# A nanobody against ribosomal silencing factor RsfS

RsfS, here from Actinomycetota, is a bacterial protein that keeps the ribosomal subunits from joining. The site is a largely hydrophobic patch of strands, bordered by loops, helical turns and charged residues.

Target sequence: MSHSSKSTDVVLEAAAAASSKKAERIEILDVSSLLVITDHFLICSGNTERQVRGISDEIERKLREERGLKPARREGERESRWIVLDFVDFVVHVFHEEERDYYDLERLWSDAPKVPFEDVWEGTDESAAAEATQAS

Starting nanobody: QVQLVESGGGLVQAGGSLRLSCAASGITFSYLHMAWYRQDPGKQRALVARINFSGTTNYDDSVKGRFTISRDNAKNTVHLQMNSLKPEDTAVYYCNAVFTPLGPHYWGQGTQVTVSS

Here is the predicted structure of the unmutated complex.
């Protein structure tokens, strides 16, 4: 329970890092009742291999700098079409859009509850988007 | 322990057909995304065909219309039906599985396909 809470806070920071690099379709799945190997998936997408790498790099940089965390394992960085960052308590999946559609993790794990994430970093004019959320 | 065992390779004349099979064990097969790769001498493995957990397929352009990948979840198998074979299809073919929660690829030992002209 407390382990899940801690993991959730860190995953939300990772999601914010992905959002800051304009990642799309950012989803967080709570898989703790379905898998014993990890508690959460963070799933997000980029439109190009370069953007996928940039998202992955920013997630790693942010968690290292803010939390002193580094992934236990990395996969897919060379081709940058599907990068996996395994932080043990959660696993980050950064997909090129085409690979995301193919692997369809949300459908495969459709029984997993989603963790809410409000994506305020859309890559549009942030002041306009921030003014909209702030003015309410 | 995940194990992938290929079969069905061999020698065939150009224009002929072969059916490769791969049996998977040691993991829930319905969570796996399956693929066939090939390796030409001196080159890296290259994707030939893949099939996701729900049956969606992708093919390398060089084999479209000639090769068909399929899966049988009841038997924990994936197949590659190879028709209209060409000498250029000669390679070692590898079964591949991906377990997406952690992303590792699992590989079979490979099966030789040789197409004589």
């Amino acid at each position: 329970m407390s382990h899940s809470s801690k993991s959730t806070d860190v995953v939300l920071e990772a999601a914010a890092a992905a959002s800051s690099k304009k990642a799309e379709r950012i989803e967080i799945l709570d898989v703790s009742s379905l898998l014993v190997i990890t508690d959460h998936f963070l799933i997000c997408s980029g439109n190009t291999e370069r953007q996928v790498r940039g998202i992955s790099d920013e997630i790693e940089r942010k968690l290292r700098e803010e939390r002193g965390l580094k992934p236990a394992r990395r996969e897919g960085e060379r081709e940058s079409r599907w990068i996996v960052l395994d932080f043990v308590d959660f696993v980050v999946h950064v997909f090129h859009e085409e690979e995301r559609d193919y692997y369809d993790l949300e459908r495969l794990w459709s029984d997993a509850p989603k963790v809410p994430f409000e994506d305020v970093w859309e890559g549009t004019d942030e002041s306009a988007a921030a003014e909209a959320t702030q003015a309410s | 322990q995940v194990q992938l065992v290929e079969s069905g390779g061999g020698l065939v004349q150009a224009g002929g057909s072969l059916r490769l099979s791969c049996a998977a064990s040691g993991i829930t097969f319905s969570y796996l995304h399956m693929a066939w790769y090939r390796q030409d001498p001196g080159k890296q493995r290259a994707l030939v065909a893949r099939i996701n957990f729900s049956g969606t397929t992708n093919y390398d352009d060089s084999v479209k219309g000639r090769f068909t990948i399929s899966r049988d979840n009841a038997k924990n198998t994936v197949h590659l039906q190879m028709n209209s074979l060409k000498p250029e299809d000669t390679a070692v073919y590898y079964c591949n599985a991906v377990f997406t929660p952690l992303g590792p690829h699992y590989w079979g030992q490979g099966t030789q396909v040789t197409v004589s002209s």

Every structure and effect on binding described here comes from computation, not experiment. Numbering is sequential along each chain and follows no antibody scheme. Each design modifies the best so far, called the parent.

## CDR3 and the hydrophobic patch

The first swap is T to V at position 100, where the binder's threonine rests against target W82, Y103 and L105. The variant is predicted to gain affinity and becomes the parent. Valine keeps target Y103 and L105, while binder Y31 picks up target L35. Trading a hydroxyl for a methyl probably suits these nonpolar surroundings.

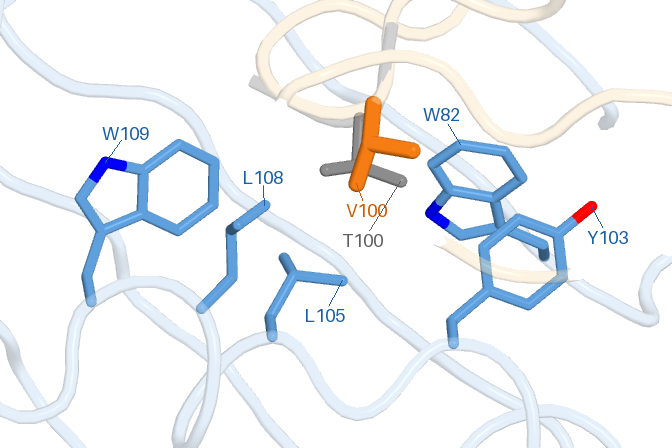
T to V at position 100, with the old side chain gray, the new one orange, and target residues including W82, Y103 and L105 blue. Dashes in these pictures mark polar contacts in a single prediction; the text counts only contacts that most of the models share.

## Contacts across the three loops

Next come Y to L at position 31 and R to N at position 50. The tyrosine lies against target L35, L108 and W109, while the arginine forms a salt bridge with target E99 and touches Y102. Introducing the pair sharply decreases predicted affinity. The binder cannot be placed reliably, so its new contacts are unknown. Losing the ring, the charge or both may be responsible.

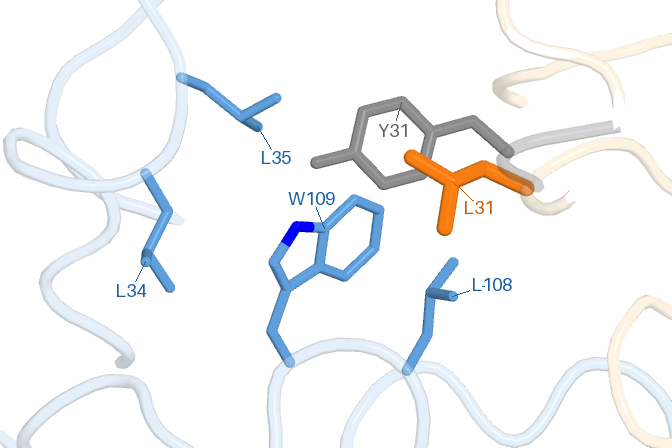
Y to L at position 31, overlaid on the parent's pose near target L35, L108 and W109.

Another design combines H to W at position 33, R to Y at position 50 and L to W at position 102. The histidine touches target Y103, the arginine pairs with target E99, and the leucine meets target I37 and V91 while its backbone hydrogen-bonds to R73. This binder is modelled to bind far more weakly than the parent. No trustworthy pose emerges, perhaps because the bulky rings do not fit together.

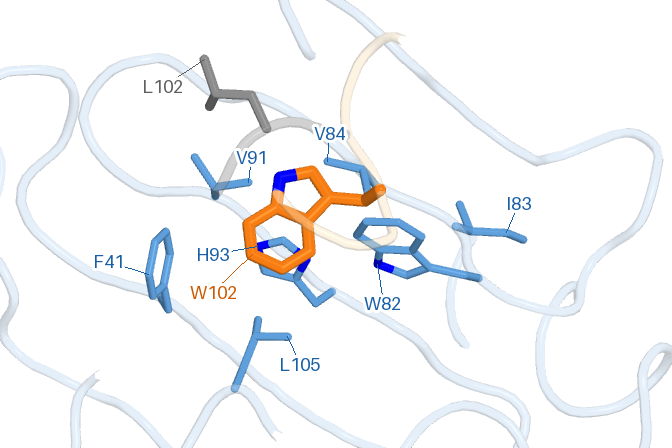
L to W at position 102, overlaid on the parent's pose near target F41, V84 and V91.

Now take V to I at position 98, where valine contacts target W82. The variant is expected to lose affinity. Isoleucine also reaches target Y103, but binder V100 shifts from that tyrosine to target W82. The value of the extra carbon may therefore depend on its neighbours.

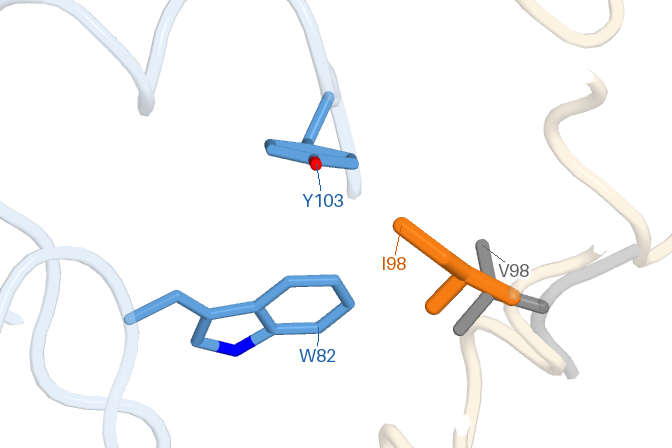
V to I at position 98, beside target W82 and Y103.

The next design pairs Y to D at position 31 with T to I at position 56. The tyrosine covers target L35, L108 and W109, whereas the threonine only grazes target Y102. These swaps greatly reduce computed affinity. Isoleucine settles against target Y102, but aspartate merely brushes target L108. Replacing a ring with a charge beside hydrophobic residues is the likelier cost, though neither swap is tested alone.

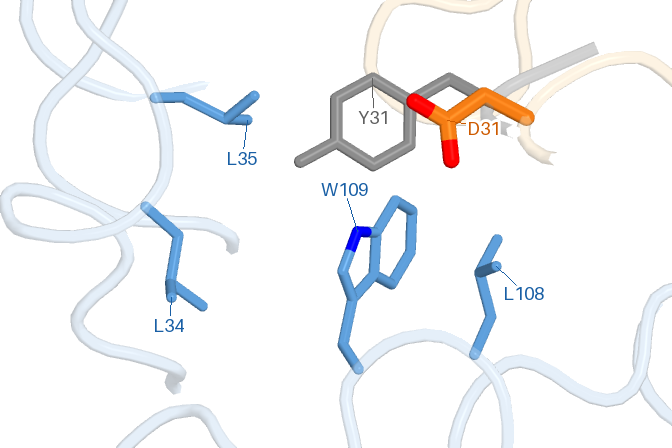
Y to D at position 31, near target L35, L108 and W109.

## CDR3 along the target's strands

Consider P to V at position 101 with P to L at position 104. The first proline sits on target F41 and W109, its backbone hydrogen-bonded to H93, and the second skims target R73 and E75. This binder is predicted to bind more strongly, and both swaps carry forward. Valine keeps those contacts and adds target L35 and I37, while leucine reaches target E75. Broader packing at either position could explain the gain.

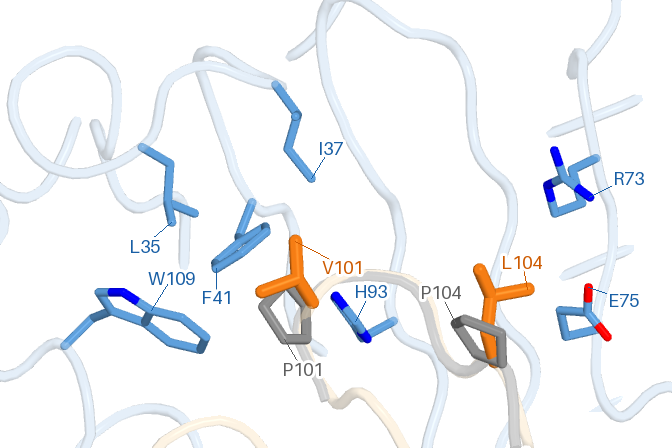
P to V at position 101 and P to L at position 104, with target I37, F41, E75 and W109.

The following design makes V to I at position 98, V to L at position 100 and V to P at position 101. The first valine touches target W82, the second target W82, Y103, L105 and W109, and the third target L35, I37, F41, H93 and W109. The variant is expected to gain substantial affinity and becomes the parent.

Isoleucine adds target Y103, leucine trades target W109 for L108, and proline keeps the backbone bond to target H93. Binder H33 gains a hydrogen bond to target Y102, and binder N52 one to the backbone of target Y103, although binder I51 loses its bond to target Y102. Since isoleucine at 98 was unfavorable alone, the swaps may fit cooperatively, or the others may outweigh its cost.

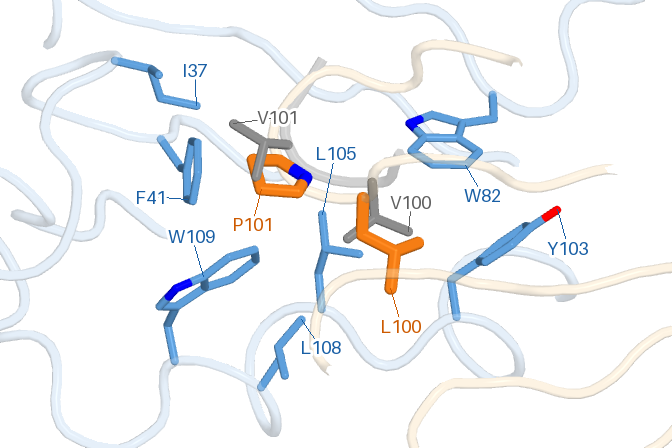
V to P at position 101 and V to L at position 100, among target F41, W82, Y103 and W109.

## The target's tyrosines and the flanks of CDR3

Next are R to K at position 50, I to T at position 51 and F to R at position 99. The arginine engages target E99 and Y102, the isoleucine grazes target Y102, and the phenylalanine leans on target I37. Introducing them lowers predicted affinity steeply. With no dependable pose, the cause is uncertain. Lysine's shorter reach and a new charge beside target I37 are both candidates.

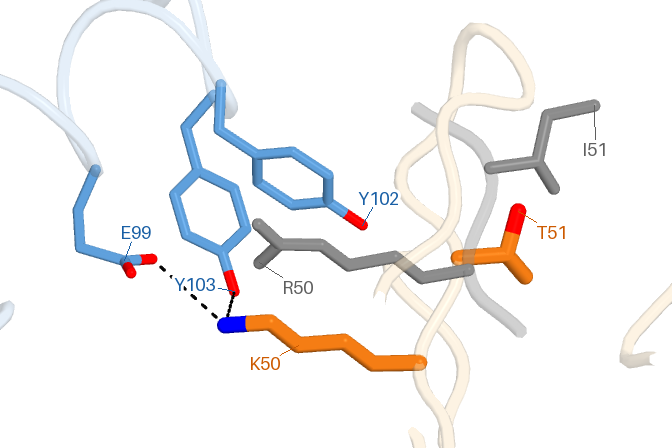
R to K at position 50 and I to T at position 51, near target E99, Y102 and Y103.

The swap H to F at position 33 replaces a histidine that touches target Y102 and Y103 and hydrogen-bonds to the former. This binder is computed to bind far more weakly. Phenylalanine retains only target Y103, and binder N52 stops packing against that residue. The position seems to need histidine's compact, polar ring.

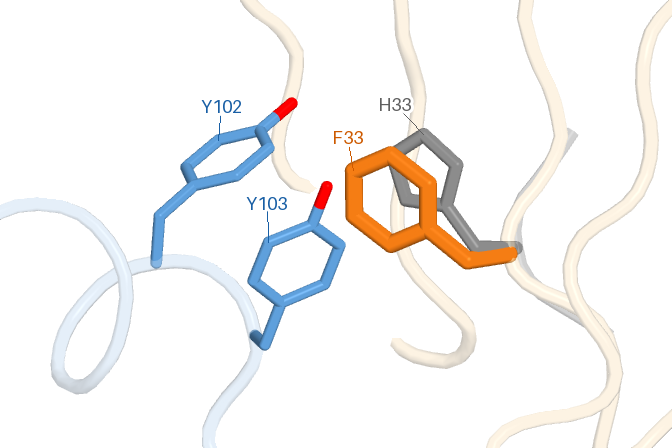
H to F at position 33, beside target Y102 and Y103.

Now combine G to D at position 103 with L to F at position 104. The glycine lightly touches target E75, W82 and V84, and the leucine lies along target R73. The variant is predicted to lose much of its affinity. Phenylalanine keeps the leucine's contact, while aspartate presses against target W82 and V84. Burying a carboxylate there, near acidic target E75, is plausibly costly.

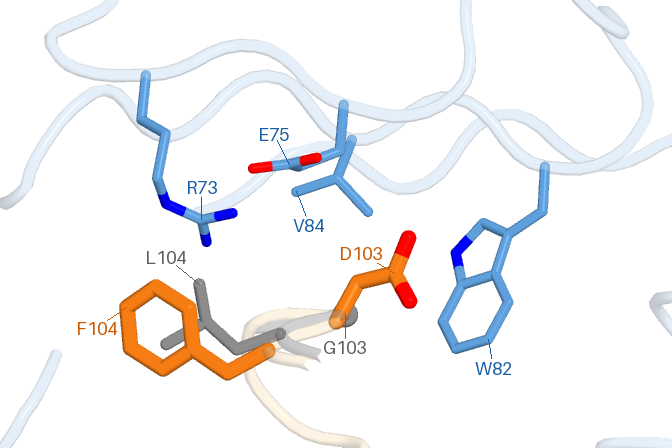
G to D at position 103 and L to F at position 104, with target R73, E75, W82 and V84.

Another design carries H to Y at position 33, I to E at position 98 and L to R at position 100. All three old residues touch target Y103, with the histidine also bonding to target Y102 and the other two meeting target W82. Together the swaps greatly decrease modelled affinity. Tyrosine and glutamate both hydrogen-bond to target Y103, but position 98 loses target W82, and arginine keeps only target Y103. The new bonds probably cannot repay the cost of charges in a hydrophobic patch.

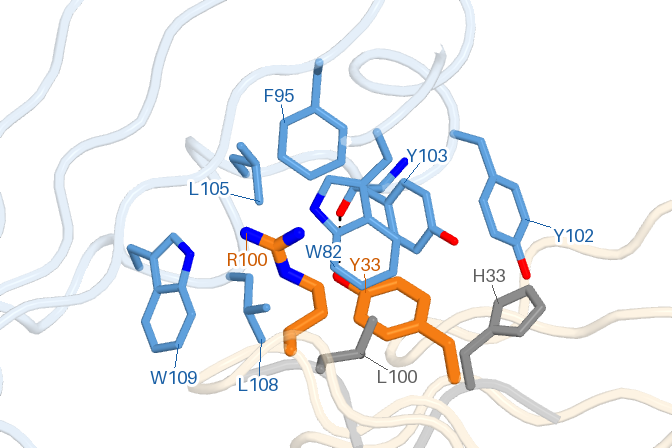
L to R at position 100 and H to Y at position 33, among target W82, Y102, Y103 and L105.

## The charged rim and the core beside it

Take R to A at position 50 with S to A at position 54. The arginine contacts target E99 and Y102, and the serine just reaches target R107. This binder is expected to bind more weakly. The salt bridge disappears, and binder N52 and T56 lose packing on target Y102, suggesting that arginine helps organize CDR2 around that ring.

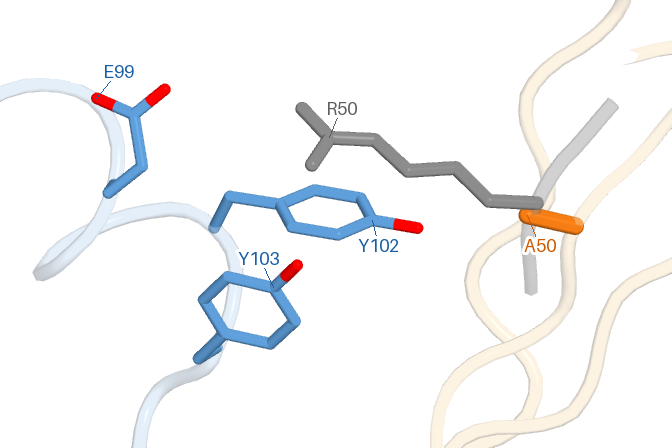
R to A at position 50, near target E99, Y102 and Y103.

In the core, I to L at position 98 accompanies L to F at position 100. Both old residues contact target W82 and Y103, and the leucine also meets target L105 and L108. The variant is predicted to suffer a large loss of affinity. Phenylalanine adds target F95 and W109, but binder H33 and N52 each lose a hydrogen bond. The bigger ring may displace the neighbouring loops, so more contacts need not mean a better fit.

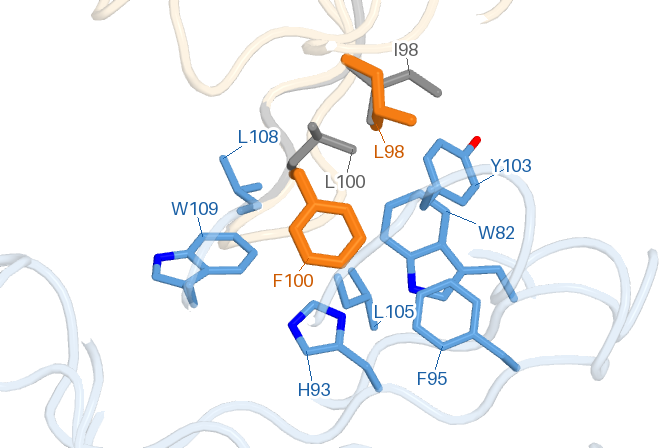
L to F at position 100 and I to L at position 98, among target W82, F95, Y103 and W109.

Next, S to M at position 30 and S to D at position 54 replace serines that brush target L108 and R107, respectively. Introducing them cuts computed affinity sharply. Methionine adds little contact. Aspartate forms a salt bridge with target R107, but binder R50 loses its bridge to target E99, and binder H33 its bond to target Y102. The new pairing may come at the expense of a better network.

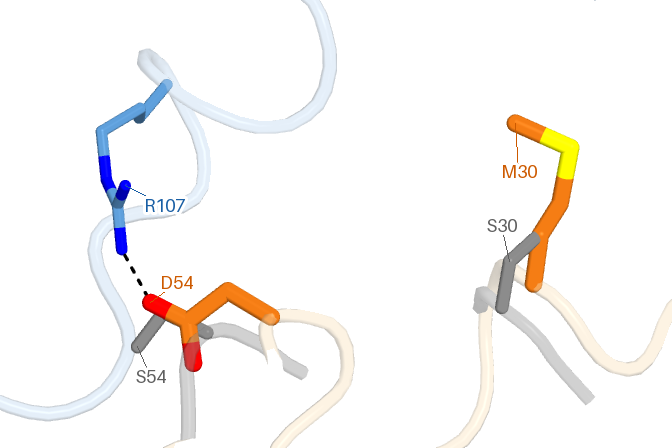
S to D at position 54 and S to M at position 30, with target R107.

Within CDR2, consider R to F at position 50, I to L at position 51 and T to V at position 56. All three old residues touch target Y102, the isoleucine only faintly, and the arginine pairs with target E99. This binder is modelled to bind far more weakly. Phenylalanine still meets target Y102 but cannot form a salt bridge, the other new residues make no stable contact, and binder N52 loses its hold on that tyrosine. Hydrophobic replacements apparently cannot sustain this polar network.

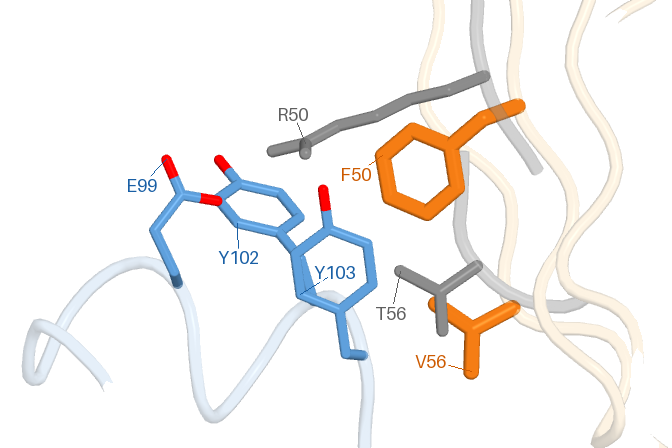
R to F at position 50 and T to V at position 56, near target E99, Y102 and Y103.

## The whole interface

The best design is the seventh, with predicted binding far stronger than at the start. Its net swaps are V to I at position 98, T to L at position 100 and P to L at position 104.

Its sequence: QVQLVESGGGLVQAGGSLRLSCAASGITFSYLHMAWYRQDPGKQRALVARINFSGTTNYDDSVKGRFTISRDNAKNTVHLQMNSLKPEDTAVYYCNAIFLPLGLHYWGQGTQVTVSS

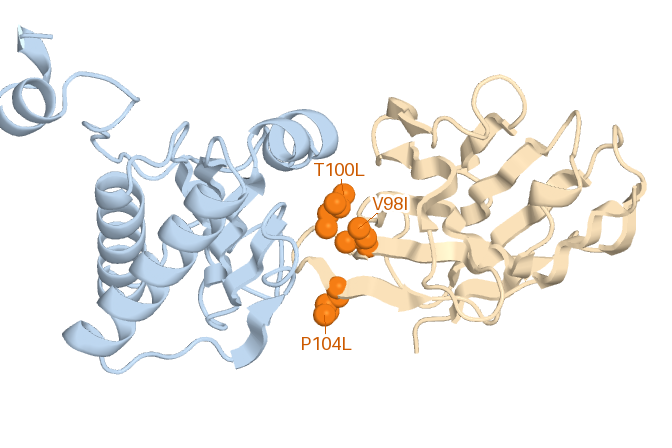
The final complex, with the target pale blue, the binder pale orange and side chains that differ from the start as orange spheres.

The predictions favor a hydrophobic CDR3 of moderate bulk. Binder I98 and L100 together cover target W82 and Y103, while binder F99, P101 and L102 gather around target I37. In CDR1 they favor aromatic Y31 against target L35, L108 and W109. Around target Y102 they favor polar partners, with binder H33 and N52 supplying hydrogen bonds and binder R50 bridging to target E99.

They disfavor phenylalanine at binder position 33, along with designs that replace R50, put an aromatic ring at 100 or add charge at 31, 54, 98, 99, 100 or 103. Apart from the first, these warnings come from combined swaps, so blame on any single position remains an inference.